# Mutating a minibinder against RidA

The target is the enamine deaminase RidA from Alphaproteobacteria.

Target sequence: MKRTEETILKIHNPHTIAPPVAFYSQGIEVPAGARTLHIAGVLGVMPEGTMPIGFEAQHLQIWLNVIEILKSADMDVSDLVRLNVFSLDPSDVFMVSEGRQRFLNGHKPVSTYLAIKGLARPEFLVEMDAVAVKVD

Starting binder: MDLSKYDLDDAEEYKEALLIAIEKMENGEFSPEEAKDILMALNRQFSKPGIIYPKEVVEVYKEFKKVFREYYFPLFQ

Modelled complex:
Amino acid sequence: MKRTEETILKIHNPHTIAPPVAFYSQGIEVPAGARTLHIAGVLGVMPEGTMPIGFEAQHLQIWLNVIEILKSADMDVSDLVRLNVFSLDPSDVFMVSEGRQRFLNGHKPVSTYLAIKGLARPEFLVEMDAVAVKVD
Amino acid sequence: MDLSKYDLDDAEEYKEALLIAIEKMENGEFSPEEAKDILMALNRQFSKPGIIYPKEVVEVYKEFKKVFREYYFPLFQ
């Protein structure tokens, strides 16, 4: 079955407000009939069950885990419409931005990044949840 | 600052690089972009597979991140 290459989600970045300050879209409109995948908070746990040391290693593993969840639904990163990223140090934002550029191939989901007081366990440094949609 | 002068896989050299970076940040010796590049390089090293630094070095790394957040992060917003 052919990919629907011409299905484009409608992006809303109105000029009546300040432009995005980072690599994201301000609004994405999803058409009726799209199937939706809600991705729960993903941690950087490796396939063998261990948590790697440091923000960068956990953040990389989160992307790999999200990509596997997408694949299980016959989706890829171009189907992402929303990302939420939570970390413990606001200066992590530079690596968060680099990860989006590395993994999204120019695709700009709507996005929220927050530096928060803590995650469920002290060794968790970053967590990401997401929503993906696909019209097929 | 030239991180290539250090064997960052070595715990004592990584600690030394962190301490020098802390001092330079506290003294305002980096431009904002230099400080960001140093932050990212030393963060990547902390996460390098196969290396676990002693607790003393981990505490210096935490101080390094705190110093960047205090002295440089506001300059980016």

All structures and binding effects described here are predicted by computation, not measured in a laboratory.

## Round 1

Weaker or stronger: the binder with lysine 36 to isoleucine, leucine 39 to tryptophan, asparagine 43 to phenylalanine and lysine 65 to asparagine? In the parent, binder Lys36 and Leu39 touch target Phe94, Asn43 touches target Met95, and Lys65 forms salt bridges with target Asp89 and Asp92.

Much weaker, by prediction, with no reliable pose. Two bulky rings may crowd the interface, and asparagine cannot form salt bridges.

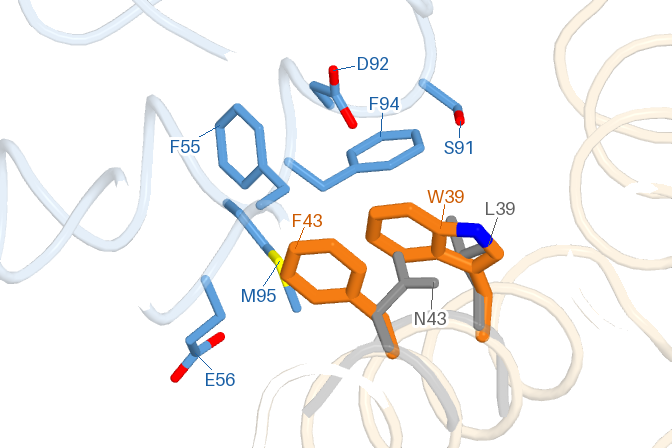
Phe43 and Trp39 overlaid on the parent's pose near target Phe94 and Met95, with old side chains gray, new ones orange and target residues blue. Each close-up shows one of several predicted models, with close polar atoms joined by dashes; the text goes by what most predictions agree on, which may be fewer bonds.

## Round 2

Is binding preserved, improved or reduced following lysine 65 to arginine and phenylalanine 68 to isoleucine? Lys65 pairs with the target's two aspartates, and Phe68 rests against target Ser91 and Phe94.

Predicted binding is sharply reduced, and the binder's placement is uncertain. Arginine keeps the charge, so the lost ring is the likelier cause.

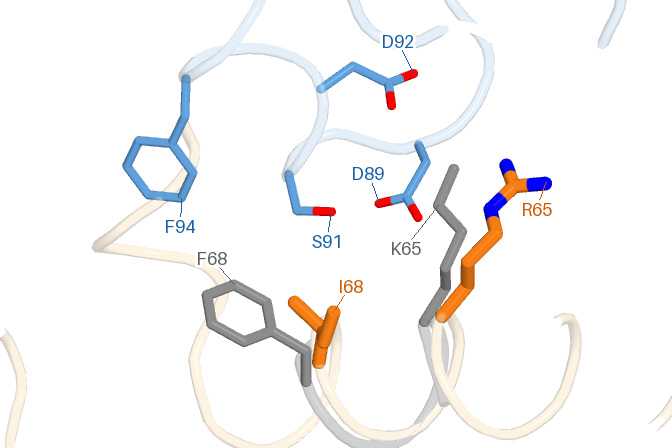
Arg65 and Ile68 overlaid on the parent's pose, by target Asp89, Ser91, Asp92 and Phe94.

## Round 3

How does a variant with isoleucine 52 to methionine and phenylalanine 73 to lysine compare with the parent? Ile52 touches target Ile53, while Phe73 covers target Pro90, Ser91, Val93 and Phe94.

It falls far short in predicted affinity, without a dependable pose. A charge probably suits that largely nonpolar patch poorly.

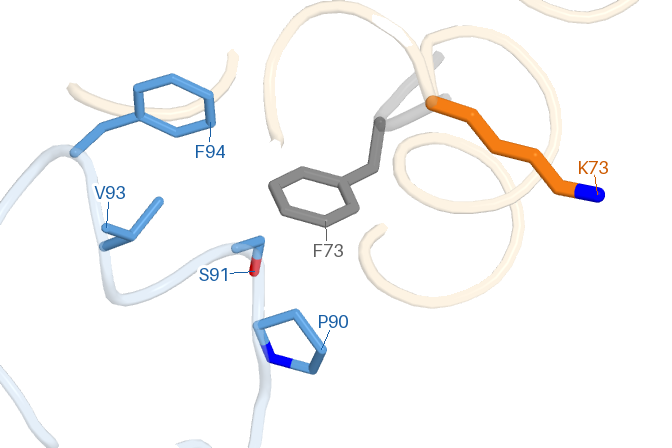
Phe73 to lysine, by target Pro90, Ser91, Val93 and Phe94.

## Round 4

In what direction, if any, would lysine 65 to arginine and phenylalanine 73 to leucine move binding? The old residues meet the target's aspartates and its Pro90 patch, respectively.

Upward, the prediction says, and this variant becomes the parent. Arg65 keeps both salt bridges, and Leu73 keeps every contact except target Val93. Either may fit better while preserving charge or hydrophobicity. Arginine's success here casts further suspicion on Ile68 in round 2.

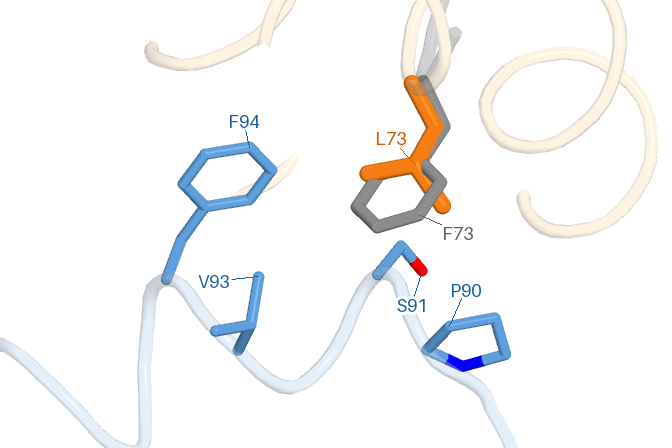
Phe73 to leucine, by target Pro90, Ser91, Val93 and Phe94.

## Round 5

Is binding diminished by glutamate 26 to lysine, aspartate 37 to asparagine, asparagine 43 to isoleucine and phenylalanine 46 to methionine? The first two have no stable target contacts. Asn43 touches target Met95, and Phe46 lies against target Ile53 and Gly54.

No; predicted binding is enhanced, and all four are carried forward. Ile43 stays on Met95, while Met46 only grazes Ile53. Binder Arg44 now reaches target Met95, and hydrogen bonds appear from binder Ser47 to the Gly54 backbone and from binder Arg65 to target Ser91. Isoleucine plausibly suits its nonpolar neighbor, and removing two acids may help against an acidic site, but no mutation is isolated.

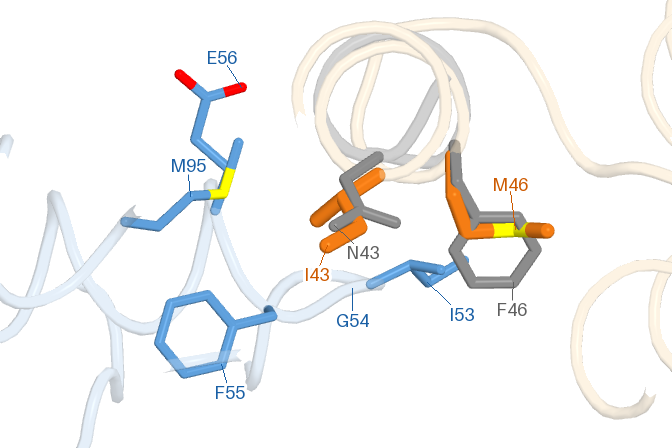
Asn43 to isoleucine and Phe46 to methionine, by target Ile53, Gly54 and Met95.

## Round 6

With phenylalanine 68 to serine and glutamine 77 to methionine, would you call the binder stronger or weaker? Phe68 contacts target Ser91 and Phe94; Gln77 has no lasting contact.

Far weaker in the model, which finds no convincing pose. Serine is probably too small and polar to replace the ring.

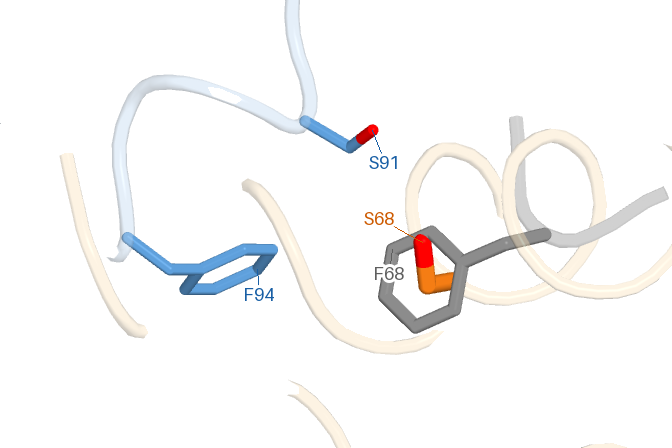
Phe68 to serine, by target Ser91 and Phe94.

## Round 7

Weaker or stronger: isoleucine 43 to phenylalanine with leucine 73 to methionine? Ile43 touches target Met95, and Leu73 touches target Pro90, Ser91 and Phe94.

Much weaker, as computed. Met73 keeps those contacts and Phe43 adds target Phe55 and Asp92, but binder Ser47 loses its hydrogen bonds to the backbone of target Ile53, Gly54 and Ala57. The ring may prop the helix away from the target.

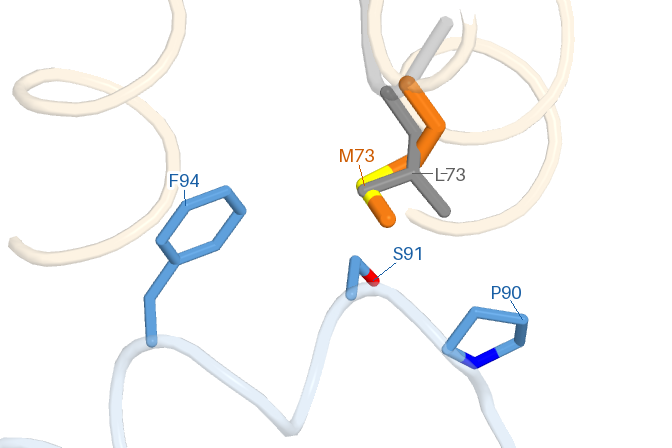
Leu73 to methionine, by target Pro90, Ser91 and Phe94.

## Round 8

Do arginine 65 to asparagine and phenylalanine 68 to tyrosine preserve, improve or reduce binding? Arg65 engages target Asp89, Asp92 and Ser91, while Phe68 meets Ser91 and Phe94.

They greatly reduce predicted binding, leaving the pose unresolved. The missing charge is a likely cause, and tyrosine's hydroxyl may also fit badly.

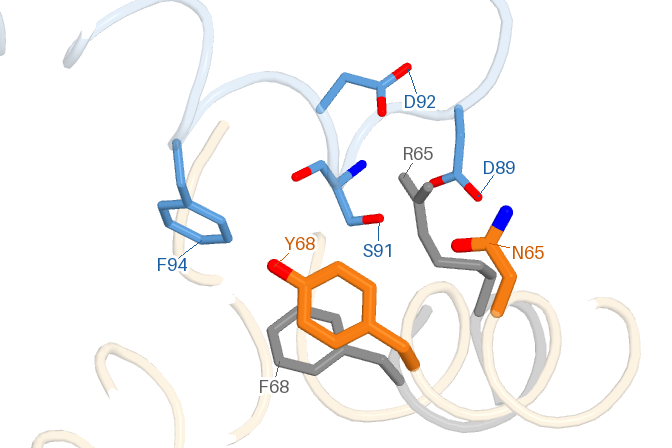
Asn65 and Tyr68 overlaid on the parent's pose, by target Asp89, Ser91, Asp92 and Phe94.

## Round 9

How does the parent compare with a variant carrying arginine 44 to glutamine, serine 47 to isoleucine, arginine 65 to threonine and leucine 73 to tyrosine? Arg44 pairs with target Glu56 and Glu98, and Arg65 with the aspartates. Ser47 bonds to target backbone, and Leu73 covers the Pro90 patch.

The variant's predicted affinity falls far short, and it docks differently. Gln44 and Ile47 move onto target Leu60, Thr65 brushes target Glu56, and Tyr73 hydrogen-bonds to that glutamate. Removing three polar anchors probably undoes the original orientation.

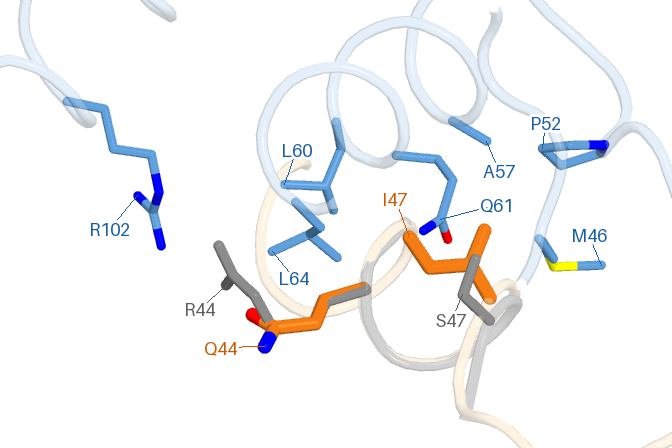
Ser47 to isoleucine and Arg44 to glutamine, with the parent overlaid on the new pose by target Pro52, Ala57, Leu60 and Gln61.

## Round 10

Which way would leucine 39 to serine and serine 47 to arginine move binding? Leu39 touches target Phe94; Ser47 bonds to the backbone of target Ile53, Gly54, Glu56 and Ala57.

Steeply downward, by prediction, with no settled pose. Arginine is probably too large for that backbone niche, and Ser39 offers little nonpolar surface.

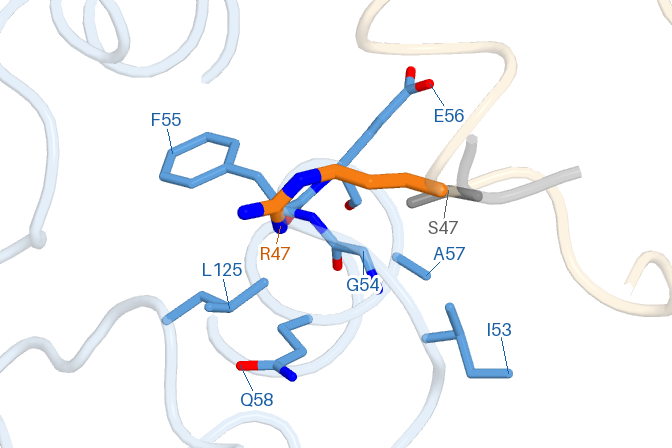
Arg47 overlaid on the parent's pose, by target Ile53, Gly54, Glu56 and Ala57.

## Round 11

Is binding diminished by methionine 40 to isoleucine and isoleucine 43 to leucine? Met40 spans target Phe94, Met95 and Glu98, and Ile43 shares Met95.

Yes, predicted binding is greatly diminished. Leu43 keeps its contact, but Ile40 only skims Phe94 and Glu98, and binder Ser47 loses its bond to target Gly54. Methionine's unbranched reach may matter.

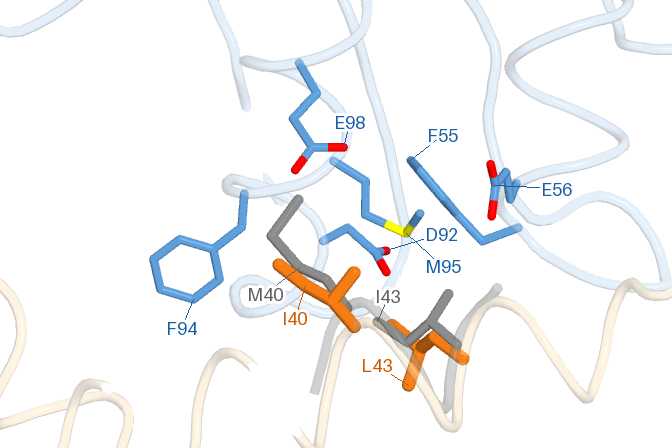
Met40 to isoleucine and Ile43 to leucine, by target Phe94, Met95 and Glu98.

## Round 12

Would leucine 39 to asparagine and arginine 65 to lysine make a stronger or weaker binder? Leu39 lies against target Phe94, and Arg65 holds the aspartates and Ser91.

A far weaker one is predicted, with no trustworthy pose. Lysine formed both salt bridges in the starting design, so suspicion falls more on placing a polar amide beside Phe94.

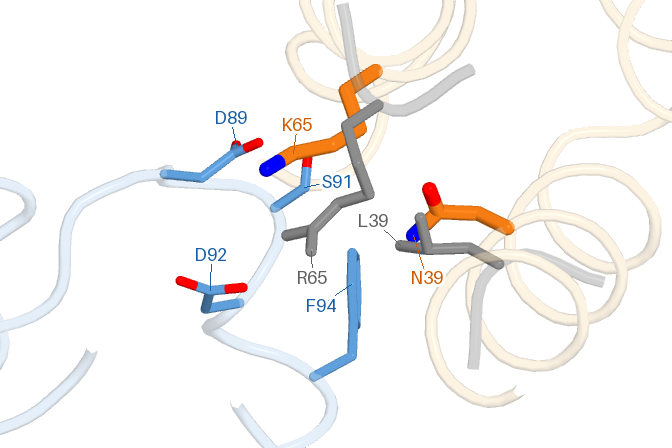
Arg65 to lysine and Leu39 to asparagine, by target Asp89, Asp92 and Phe94.

## Round 13

Weaker or stronger: serine 47 to alanine with isoleucine 52 to valine? Ser47 bonds to target backbone, and Ile52 touches target Ile53.

Much weaker in the prediction. Ala47 only grazes target Ile53 and Gly54, and Val52 loses steady contact. The missing hydroxyl and shorter reach probably both cost something.

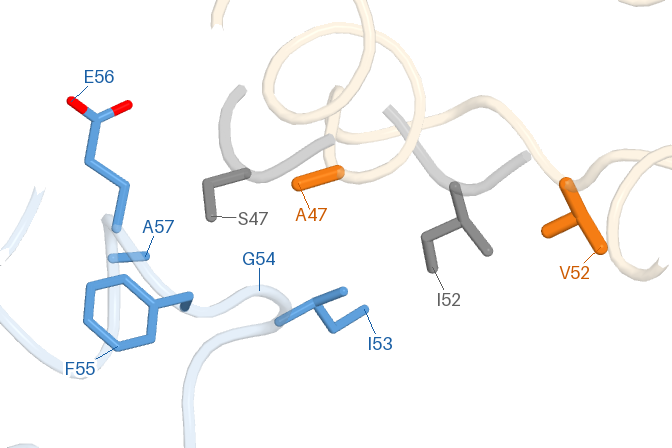
Ser47 to alanine and Ile52 to valine, by target Ile53, Gly54, Glu56 and Ala57.

## Round 14

Is binding preserved, improved or reduced following lysine 36 to leucine, isoleucine 43 to valine, arginine 44 to glutamate and arginine 69 to phenylalanine? Lys36 touches target Phe94 and Ile43 target Met95. Arg44 pairs with the target's glutamates, and Arg69 with target Asp89 beside Pro90.

Predicted binding is heavily reduced, and no clear pose emerges. Neither arginine's salt bridges can survive, and Glu44 would likely repel its acidic neighbors.

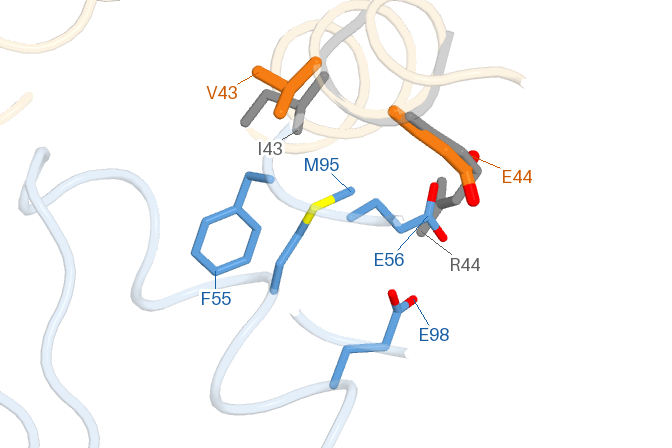
Glu44 and Val43 overlaid on the parent's pose, by target Glu56, Met95 and Glu98.

## Round 15

How does a variant with leucine 39 to tyrosine, methionine 40 to isoleucine, isoleucine 43 to alanine and serine 47 to aspartate compare? The first three cover target Phe94 and Met95 between them, while Ser47 bonds to target backbone.

Its predicted affinity is far below the parent's, and its pose is uncertain. The nonpolar packing is probably disrupted, and Asp47 brings a like charge toward target Glu56.

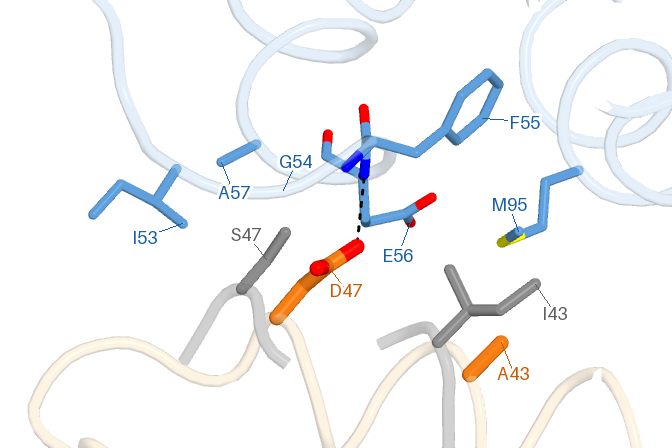
Ser47 to aspartate and Ile43 to alanine, by target Gly54, Glu56, Ala57 and Met95.

## Round 16

In what direction would tyrosine 14 to phenylalanine and glutamate 29 to serine move binding? Neither residue steadily touches the target.

Upward, as modelled, and this becomes the parent. Both positions remain out of steady contact. Binder Ile43 gains target Phe55, while binder Ser47 stops packing against target Glu56 but keeps its hydrogen bonds. The contacts do not clearly explain the gain.

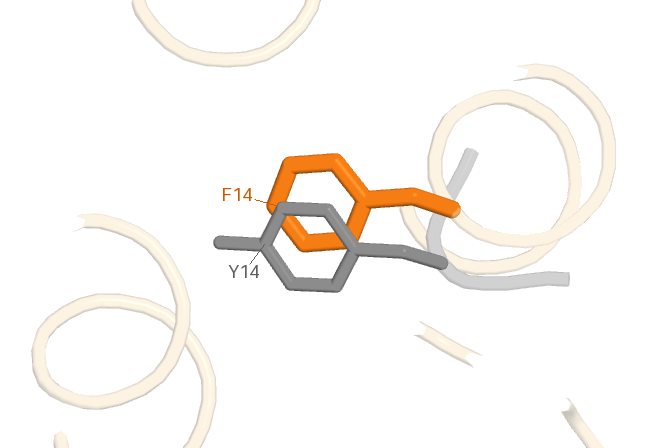
Tyr14 to phenylalanine, with no target residue close enough to draw.

## Round 17

Is binding diminished by methionine 40 to leucine, serine 47 to threonine, leucine 73 to arginine and phenylalanine 76 to leucine? Met40, Leu73 and Phe76 all touch target Phe94, and Ser47 occupies the backbone niche.

Yes, severely, according to a prediction that yields no firm pose. Threonine's extra methyl may crowd the niche, and Arg73 puts charge on a largely nonpolar patch.

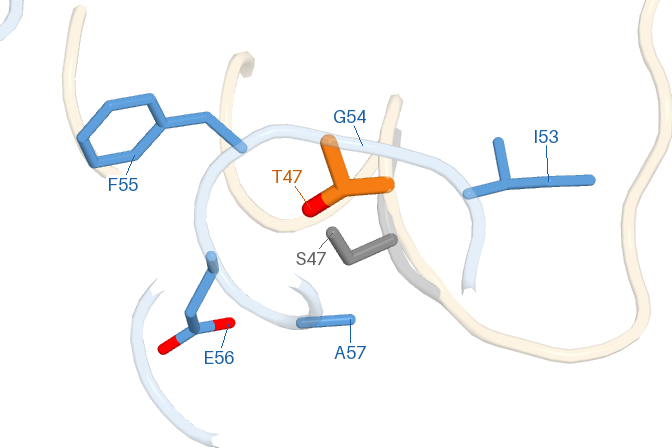
Thr47 overlaid on the parent's pose, by target Ile53, Gly54, Glu56 and Ala57.

## Round 18

Would serine 29 to glutamate, isoleucine 43 to alanine, arginine 65 to lysine and leucine 75 to lysine give a stronger or weaker binder? Ser29 and Leu75 lack stable target contacts. Ile43 touches target Phe55 and Met95, and Arg65 holds the aspartates and Ser91.

Far weaker, by prediction. Ala43 loses Phe55, and Lys65 keeps the salt bridges but loses the Ser91 hydrogen bond. These losses may add up, though the two noncontacting mutations could also contribute.

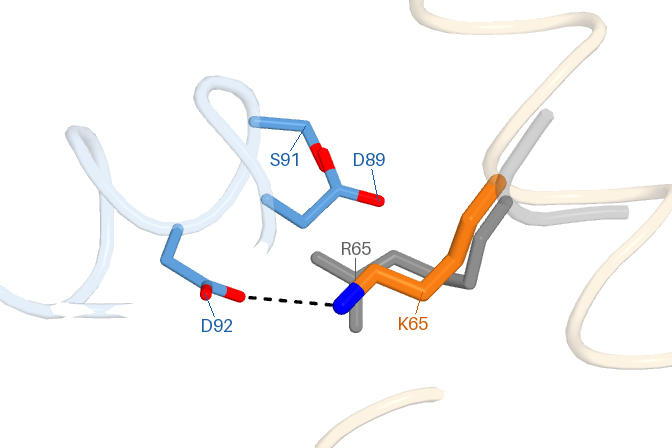
Arg65 to lysine, by target Asp89, Ser91 and Asp92.

## Round 19

Weaker or stronger: methionine 40 to phenylalanine with arginine 44 to histidine? Met40 spans target Phe94, Met95 and Glu98; Arg44 touches Met95 and pairs with target Glu56 and Glu98.

Much weaker, as computed, with no credible pose. Histidine is shorter and mostly neutral, so it probably cannot bridge the glutamates, and a rigid Phe40 may fit poorly.

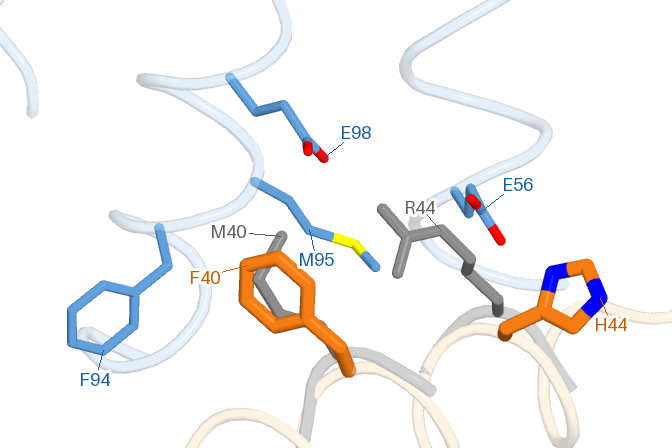
Met40 to phenylalanine and Arg44 to histidine, by target Glu56, Phe94, Met95 and Glu98.

## What the predictions favor

The best design comes from round 16 and keeps the mutations of rounds 4 and 5. It is predicted to bind far better than the starting binder, with a confidently modelled interface.

Final binder: MDLSKYDLDDAEEFKEALLIAIEKMKNGSFSPEEAKNILMALIRQMSKPGIIYPKEVVEVYKEFRKVFREYYLPLFQ

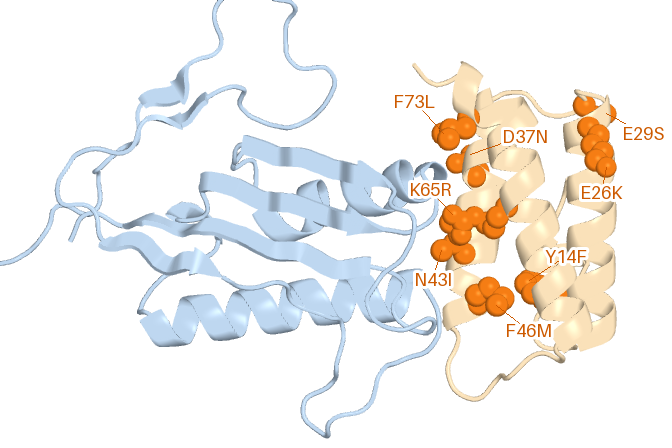
The final complex, with the target pale blue, the binder pale orange and side chains that differ from the start as orange spheres.

Because mutations always come in groups, individual preferences are inferences. The predictions favor a closely fitted, mostly nonpolar cover for target Phe94, supplied by binder Leu39, Met40, Phe68, Leu73 and Phe76 alongside Lys36. Binder Ile43 suits target Phe55 and Met95, and binder Ile52 reaches target Ile53.

They also favor long, positive side chains facing the target's acids: binder Arg44 for Glu56 and Glu98, Arg65 for Asp89 and Asp92, and Arg69 for Asp89. Binder position 47 appears to need serine, small and able to hydrogen-bond to the target backbone around Gly54.

The predictions argue against removing those charges, replacing Ser47 or Phe68, putting a ring at 43, or placing polar groups at 39 and 73. Even conservative swaps at 40 and 43 appear only in variants that fare much worse, so shape seems to matter as much as hydrophobicity.